# Side-chain swaps in a minibinder against ribonuclease P protein

The site on the ribonuclease P protein component from Ignavibacteria posed a mixed chemical problem. Aromatic and aliphatic side chains lay beside positively charged residues and exposed backbone, so a binder had to cover greasy surface while accommodating polar groups that would otherwise face water.

Target sequence: MKRFSFGKNERIKEKKLFEELYTSGKVSISNNKKIKAVHFLIESADVVFPKVAVAVSKKAGNAFWRNRIKRLLREAYRLNKLPVSSFCIEKKKQLFIVFSPFLLNQKDHKTIGLLDIMPGVQEILSAIIRNDEK

The starting design was an 87-residue minibinder that met this surface with two helices.

Starting binder sequence: MSEALKKIVEDIENLMFLIKQAKEDLEEAIKSAEEAKEKVKKGGGKDLEKALELLDDAEQEAFDFLRGLITTRHQTRQIADAIEEQL

This is the structural model for those sequences.
Amino acid sequence: MKRFSFGKNERIKEKKLFEELYTSGKVSISNNKKIKAVHFLIESADVVFPKVAVAVSKKAGNAFWRNRIKRLLREAYRLNKLPVSSFCIEKKKQLFIVFSPFLLNQKDHKTIGLLDIMPGVQEILSAIIRNDEK
Amino acid sequence: MSEALKKIVEDIENLMFLIKQAKEDLEEAIKSAEEAKEKVKKGGGKDLEKALELLDDAEQEAFDFLRGLITTRHQTRQIADAIEEQL
């Protein structure tokens, strides 16, 4: 019975993602300072769709606010994923990316919607494609 | 100041915020651990259950701190590379 390790598989996945991001990660911060991401690309013989995670610091807001930000980040990715997915398949590269709020928190941004999130996500995804043309 | 140098200054400002955010995550982890300690000292069944919740909080806040350090390391390297291009 779990005690204080809620979602032990989720923690193992985060630790493995952490290890992979440590060696190869690249940072992007959107021009409006709302969204940040760390990503890496690796050569892959078995190309799959990008693996995307969202992370929101506990101090950014209460659980309801944080879960809303996570949902908005996933939605923004989903609506803008086609070019980066096509890029990964074409270039035989597996993308791993973690999106997070940068200067967004509940104290300063009590009301937030997709239009606050999506421009930064789109900007970051486009830059990843542009900057990895080697 | 050139456009490249303006971008580097902005990136350093962002780095300072990244470091500050990581520091705050660490401070919250310490606070959660201190609260867990006080609950354990009380020793009741509900106090021990609360202590477990506080230790889960501390673990997550420590993980947020580690993610912040990784982001900070990479941003620092990216800024250094950009400065080297100006030399």

Nothing was tested at the bench: all structures and effects on binding were computed. A script chose the swaps, all of them in the binder, and each mutant was built from the running best and compared with it.

1. I70H replaced an isoleucine on helix 2 that rested against the target's Phe18 and Tyr22. Predicted binding was weaker, and the starting design remained the running best. The histidine could not be placed with confidence, so its contacts were uncertain. A polar ring was probably a poorer partner for these aromatic residues than a branched hydrocarbon.

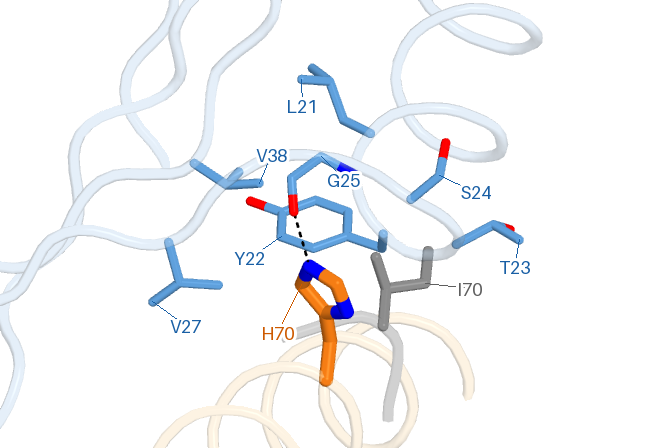
The I70H swap, with the old side chain in gray, the new one in orange and target residues, including Leu21, Tyr22 and Val27, in blue. Throughout, dashed lines are the polar contacts of just the one model drawn; only those that persist from model to model count as bonds in the text.

2. F17Y/D56S changed a helix 1 phenylalanine lying against target Phe102 and Leu103, and a helix 2 aspartate touching target Phe4. The pair was predicted to stabilize the complex and was carried forward. Tyr17 kept both partners, while Ser56 made no lasting target contact. Removing a charge beside an aromatic ring may have helped, but neither swap was tested alone.

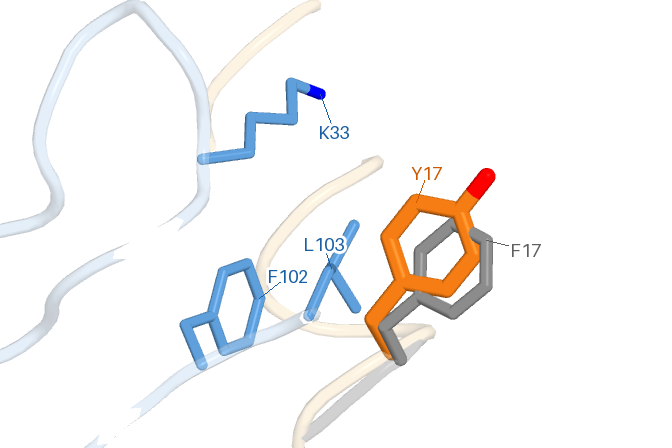
F17Y beside target Lys33, Phe102 and Leu103.

3. H74N altered a helix 2 histidine that hydrogen-bonded to the backbone of target Leu21 and Gly25 and pressed against Tyr22 and Gly25. Predicted affinity increased, making this mutant the running best. Asn74 retained the hydrogen bonds without the packing, and binder Gln75 gained contact with target Val27. The smaller amide probably satisfied the same backbone groups with less crowding.

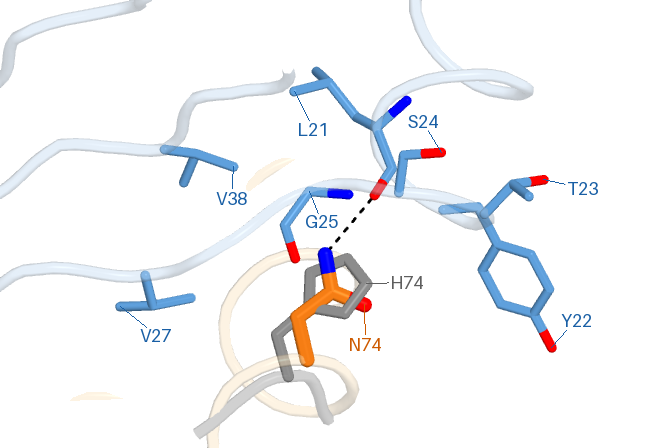
H74N with the target segment from Leu21 to Gly25.

4. L18V shortened a helix 1 leucine that leaned on target Phe102. The modelled interface deteriorated, so leucine stayed. Val18 still reached Phe102, but binder Gln60 and Thr71 lost their respective contacts with target Lys58 and Val38. Valine's shorter reach and lower helix propensity may have changed how the binder sat.

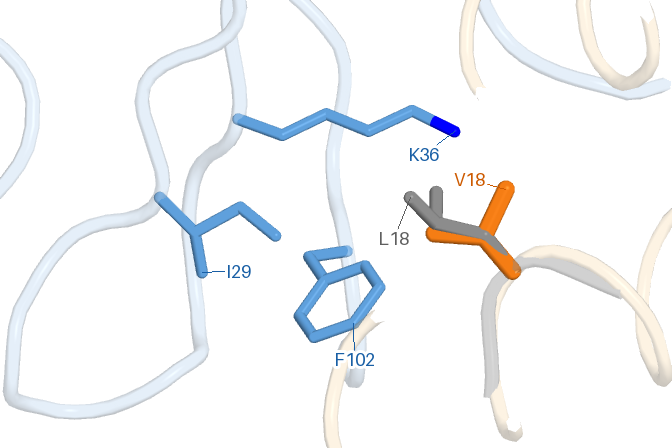
L18V near target Ile29, Lys36 and Phe102.

5. D64T replaced a helix 2 aspartate that nestled against target Ser57 and hydrogen-bonded to both that serine and the backbone of Lys58. Predicted binding was far weaker, and the swap was dropped. Thr64 only grazed Ser57 and made neither bond, while binder Gln60 and Arg67 also lost contacts. New interactions on helix 1 evidently did not compensate. Threonine probably lacked the reach and charge that suited a carboxylate to these hydrogen-bond donors.

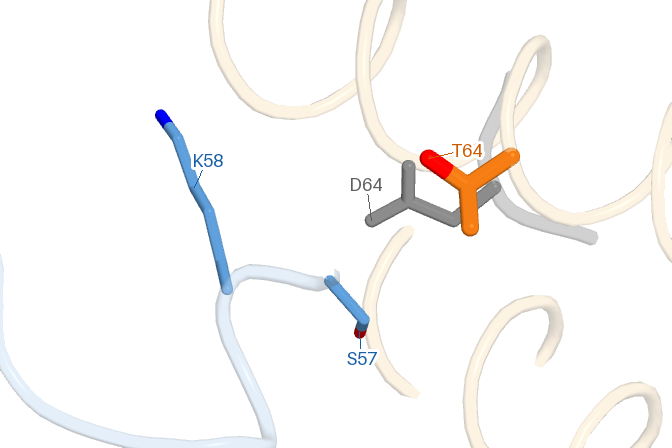
D64T next to target Ser57 and Lys58.

6. R67F exchanged a helix 2 arginine that touched target Ala55. The modelled interface improved, and phenylalanine joined the running best. Phe67 packed against target Phe4, Val38 and Val98, and binder Phe63 picked up target Arg3 and Phe4. An aromatic ring likely filled this hydrophobic patch better while avoiding the cost of stripping water from a charged group.

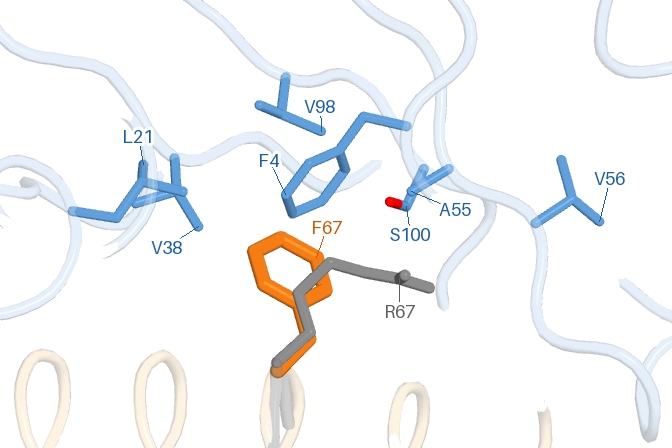
R67F among target Phe4, Val38, Ala55 and Val98.

7. E28M/Q75F changed a helix 1 glutamate that only brushed target Lys59 and a helix 2 glutamine resting on target Val27. Predicted binding was stronger, and both swaps were kept. Met28 lay along target Lys58 and Lys59, and Phe75 covered target Val27 and Ile29. Either could have added useful nonpolar contact, since even lysine offers a hydrocarbon stem, but their contributions were not separated.

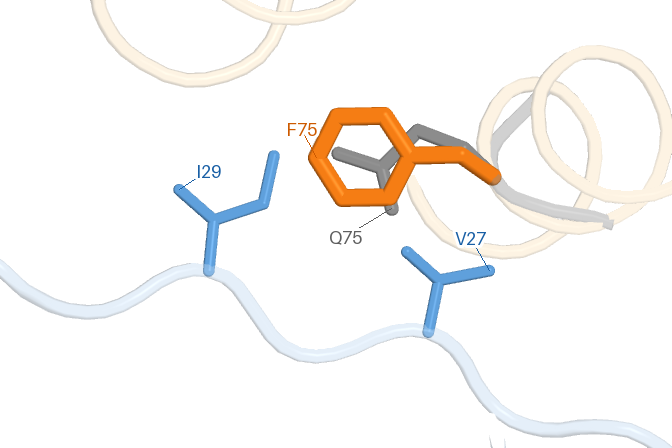
Q75F with target Val27 and Ile29.

8. R73K replaced a helix 2 arginine that lay against target Tyr22 and hydrogen-bonded to its backbone. Predicted affinity was essentially unchanged, and the running best kept arginine. Lys73 reproduced both interactions, suggesting that either long side chain ending in a hydrogen-bond donor could serve.

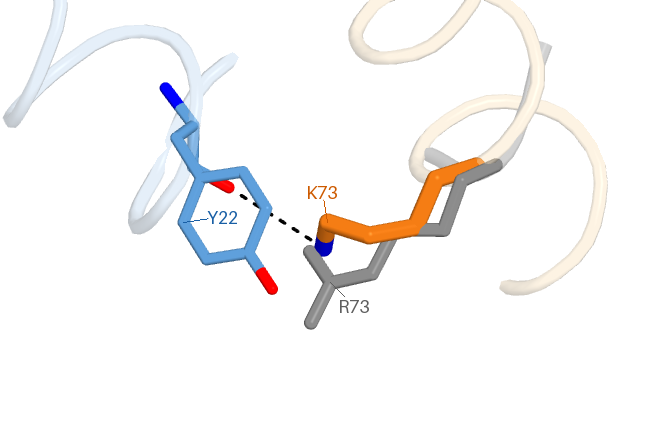
R73K beside target Tyr22.

9. D25E lengthened a helix 1 aspartate that hydrogen-bonded to target Ser57 and touched Lys59. The modelled interface held steady, and the swap was not adopted. Glu25 made the same contacts, so this position apparently had room for an extra methylene behind the carboxylate.

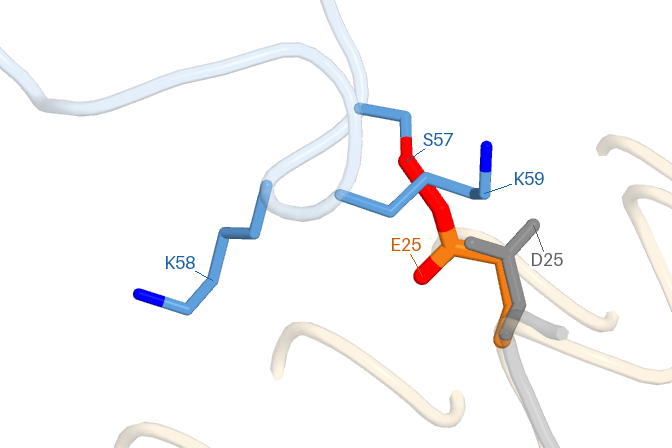
D25E near target Ser57, Lys58 and Lys59.

10. N14W/D64Q altered both helices. On helix 1, Asn14 had touched target Ile29 and Phe102 and hydrogen-bonded to Lys33; on helix 2, Asp64 had bonded to target Ser57 and the Lys58 backbone. The combination was predicted to destabilize the complex and was discarded. Trp14 packed against target Lys33, Phe102 and Leu103, and Gln64 still touched Ser57, but neither kept its predecessor's hydrogen bonds. Binder Gln21 also lost its hold on target Phe102. Losing the carboxylate was a plausible cause, as with D64T, although tryptophan may have contributed.

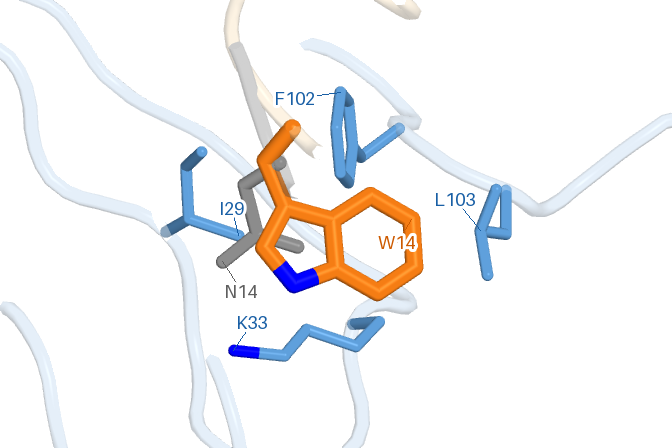
N14W among target Ile29, Lys33, Phe102 and Leu103.

11. N74W put an indole in place of the helix 2 asparagine that bonded to the backbone of target Leu21 and Gly25. Predicted affinity decreased sharply, and asparagine stayed. Trp74 touched the target from Leu21 through Gly25, as well as Val38, but lost the Gly25 hydrogen bond. Farther along the helix, binder Glu59 lost its salt bridge to target Arg3, and binder Gln60 and Glu61 parted from target Lys58. The bulky ring may have gained local packing by displacing the helix.

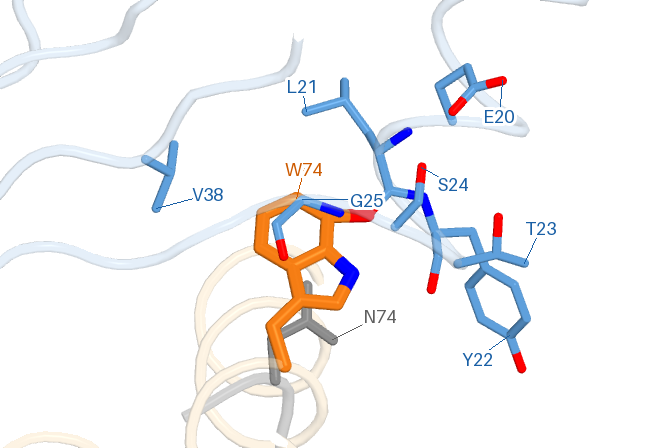
N74W with target Glu20 through Gly25 and Val38.

12. D25I/E61R replaced two acidic residues: Asp25 on helix 1, which bonded to target Ser57 and touched Lys59, and Glu61 on helix 2, which lay against target Lys58. This mutant had weaker predicted binding and was set aside. Ile25 scarcely reached Ser57, Arg61 only skimmed the two lysines, and binder Met28 lost contact with Lys58. The missing hydrogen bond and a new positive charge beside lysines were both plausible causes.

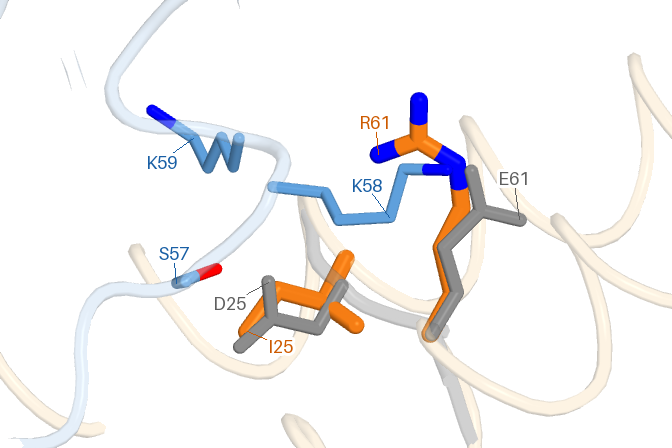
D25I/E61R around target Ser57, Lys58 and Lys59.

13. E10S removed a helix 1 glutamate that formed a salt bridge with target Lys33. Predicted binding was about the same, and the running best stood. Ser10 made only glancing contact with the lysine. The salt bridge apparently contributed little, as is common when water competes for both charges.

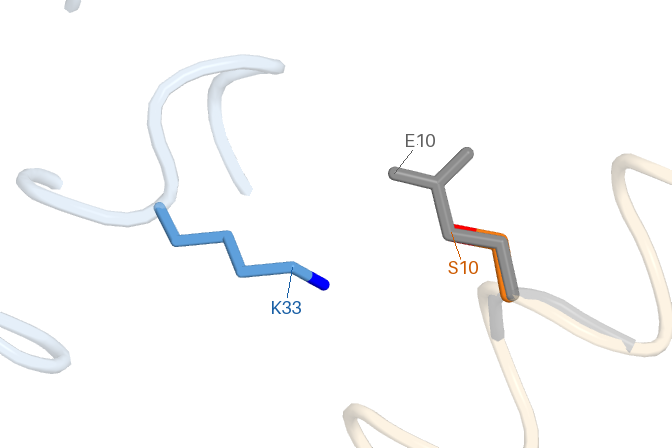
E10S beside target Lys33.

14. L66Y/N74Y changed two helix 2 residues, the leucine touching target Phe18 and the asparagine bonded to the backbone of target Leu21 and Gly25. The modelled interface deteriorated greatly, and neither swap was kept. Tyr66 had no persistent target contact. Tyr74 packed against target Leu21, Gly25, Val38 and Phe40 but lost the Gly25 hydrogen bond, and binder Glu59 and Phe63 let go of target Arg3. The resemblance to N74W suggested excess bulk at position 74, without excluding a cost from Tyr66.

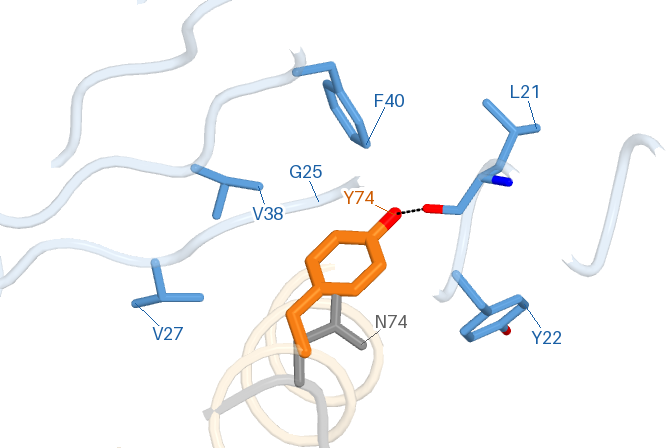
N74Y among target Leu21, Gly25, Val38 and Phe40.

15. L66A trimmed the same helix 2 leucine beside target Phe18. There was no appreciable change in predicted affinity, so leucine remained. Ala66 still touched Phe18, while binder Ile70 gained contact with target Leu21 and binder Asn74 bonded to the backbone of target Tyr22. Leucine's extra carbons may have mattered little, or these adjustments may have offset their loss.

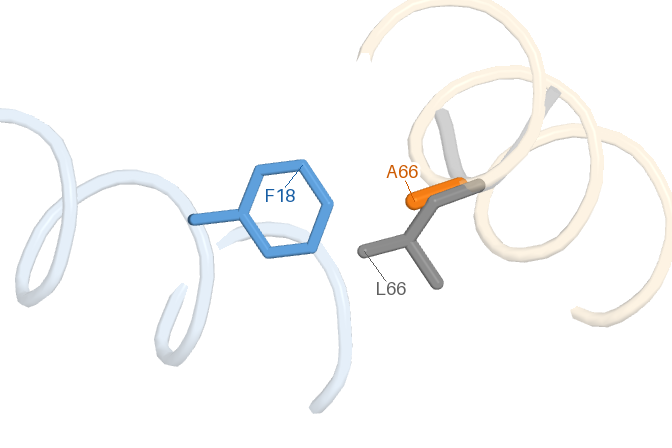
L66A next to target Phe18.

16. N14V/N74L made two asparagines aliphatic. Asn14 on helix 1 had bonded to target Lys33 and touched Ile29 and Phe102, while Asn74 on helix 2 had bonded to the target backbone at Leu21 and Gly25. Predicted affinity decreased, leaving the running best in place. Val14 touched all its predecessor's partners, and Leu74 touched target Gly25 and Val27, but neither side chain could hydrogen-bond. Covering polar groups without satisfying them probably carried a cost at one or both positions.

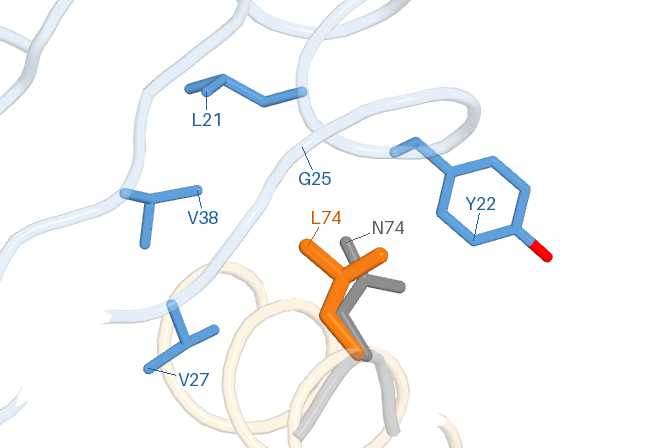
N74L near target Leu21, Gly25 and Val27.

17. F63I/R73F replaced two helix 2 residues. Phe63 had packed against target Arg3, Phe4 and Phe18, and Arg73 had touched target Tyr22 and bonded to its backbone. Together the swaps were predicted to destabilize the complex, and they were not retained. Ile63 reached only Phe18, and Phe73 touched Tyr22 without a hydrogen bond. Binder Glu59, Asp64 and Phe67 also lost interactions with target Arg3, Ser57 and Phe4, respectively. Reduced packing near the target's N terminus, lost polar bonds or both could have been responsible.

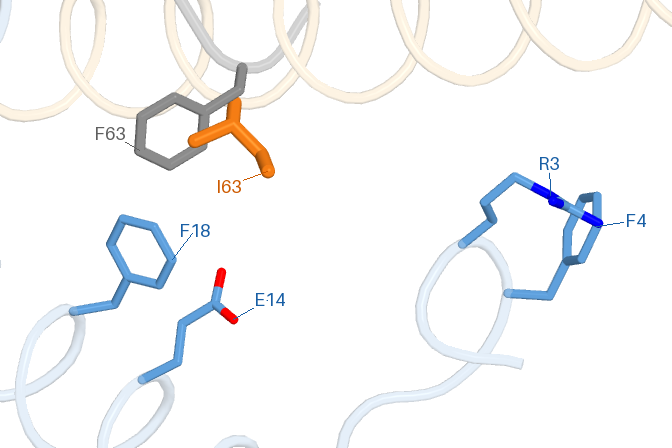
F63I with target Arg3, Phe4, Glu14 and Phe18.

18. L18Q/F63S put polar residues in place of the helix 1 leucine on target Phe102 and the helix 2 phenylalanine on target Arg3, Phe4 and Phe18. Predicted binding was weaker, and the pair was dropped. Gln18 hydrogen-bonded to target Lys36 instead of covering Phe102, and Ser63 just grazed target Met1. Binder Gln21 traded target Phe102 for a bond to Lys59, and binder Thr71 lost target Val38. The new hydrogen bonds probably could not repay the lost hydrophobic packing.

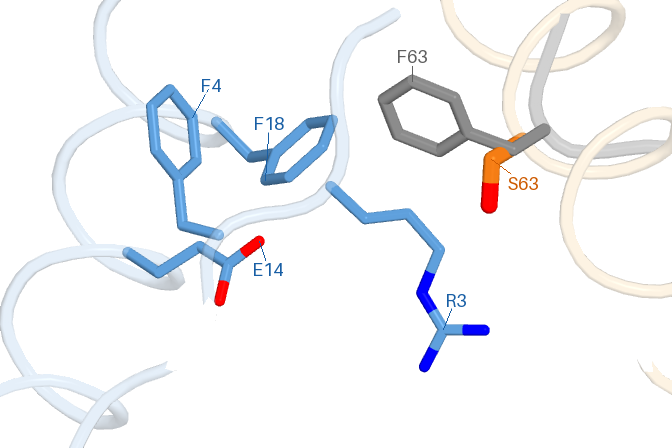
F63S near target Arg3, Phe4, Glu14 and Phe18.

The best design overall was mutant 7, which carried F17Y/E28M/D56S/R67F/H74N/Q75F relative to the start. Its predicted binding was far stronger than that of the starting design, and its interface was modelled with confidence.

Final binder sequence: MSEALKKIVEDIENLMYLIKQAKEDLEMAIKSAEEAKEKVKKGGGKDLEKALELLSDAEQEAFDFLFGLITTRNFTRQIADAIEEQL

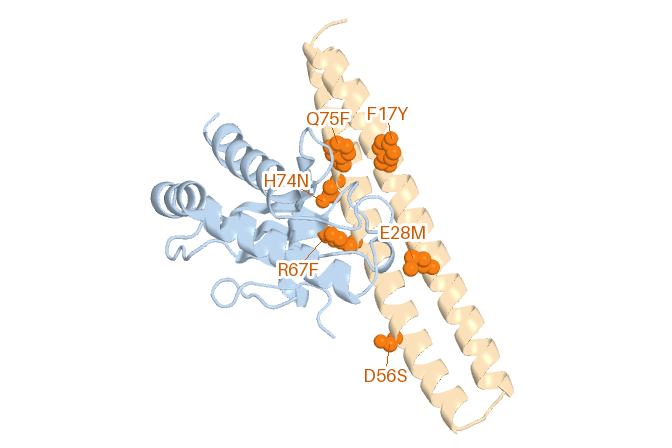
The whole final complex, with the target in pale blue, the binder in pale orange and side chains that differ from the start as orange spheres.

Against this target, the predictions favored a hydrophobic binder face flanked by compact polar side chains. On helix 2, the clearest cases were phenylalanine at 67, against target Phe4, Val38 and Val98, and isoleucine at 70, against target Phe18 and Tyr22. On helix 1, leucine at 18 suited target Phe102. Binder Tyr17, Met28, Phe63 and Phe75 extended the packing, although the evidence for each came from paired swaps.

Among polar residues, the predictions favored aspartate at binder position 64, bonded to target Ser57 and the Lys58 backbone, and asparagine at 74, bonded to the backbone of target Leu21 and Gly25. Either acid served at binder position 25 and either arginine or lysine at 73, while positions 10 and 66 tolerated small residues. The changes to avoid were large rings at 74, loss of the carboxylate at 64, polar residues in the hydrophobic face and, less certainly, positive charge beside target Lys58 and Lys59. Extra packing did not raise predicted affinity when it came at the expense of the backbone hydrogen bonds made by binder Asp64 and Asn74.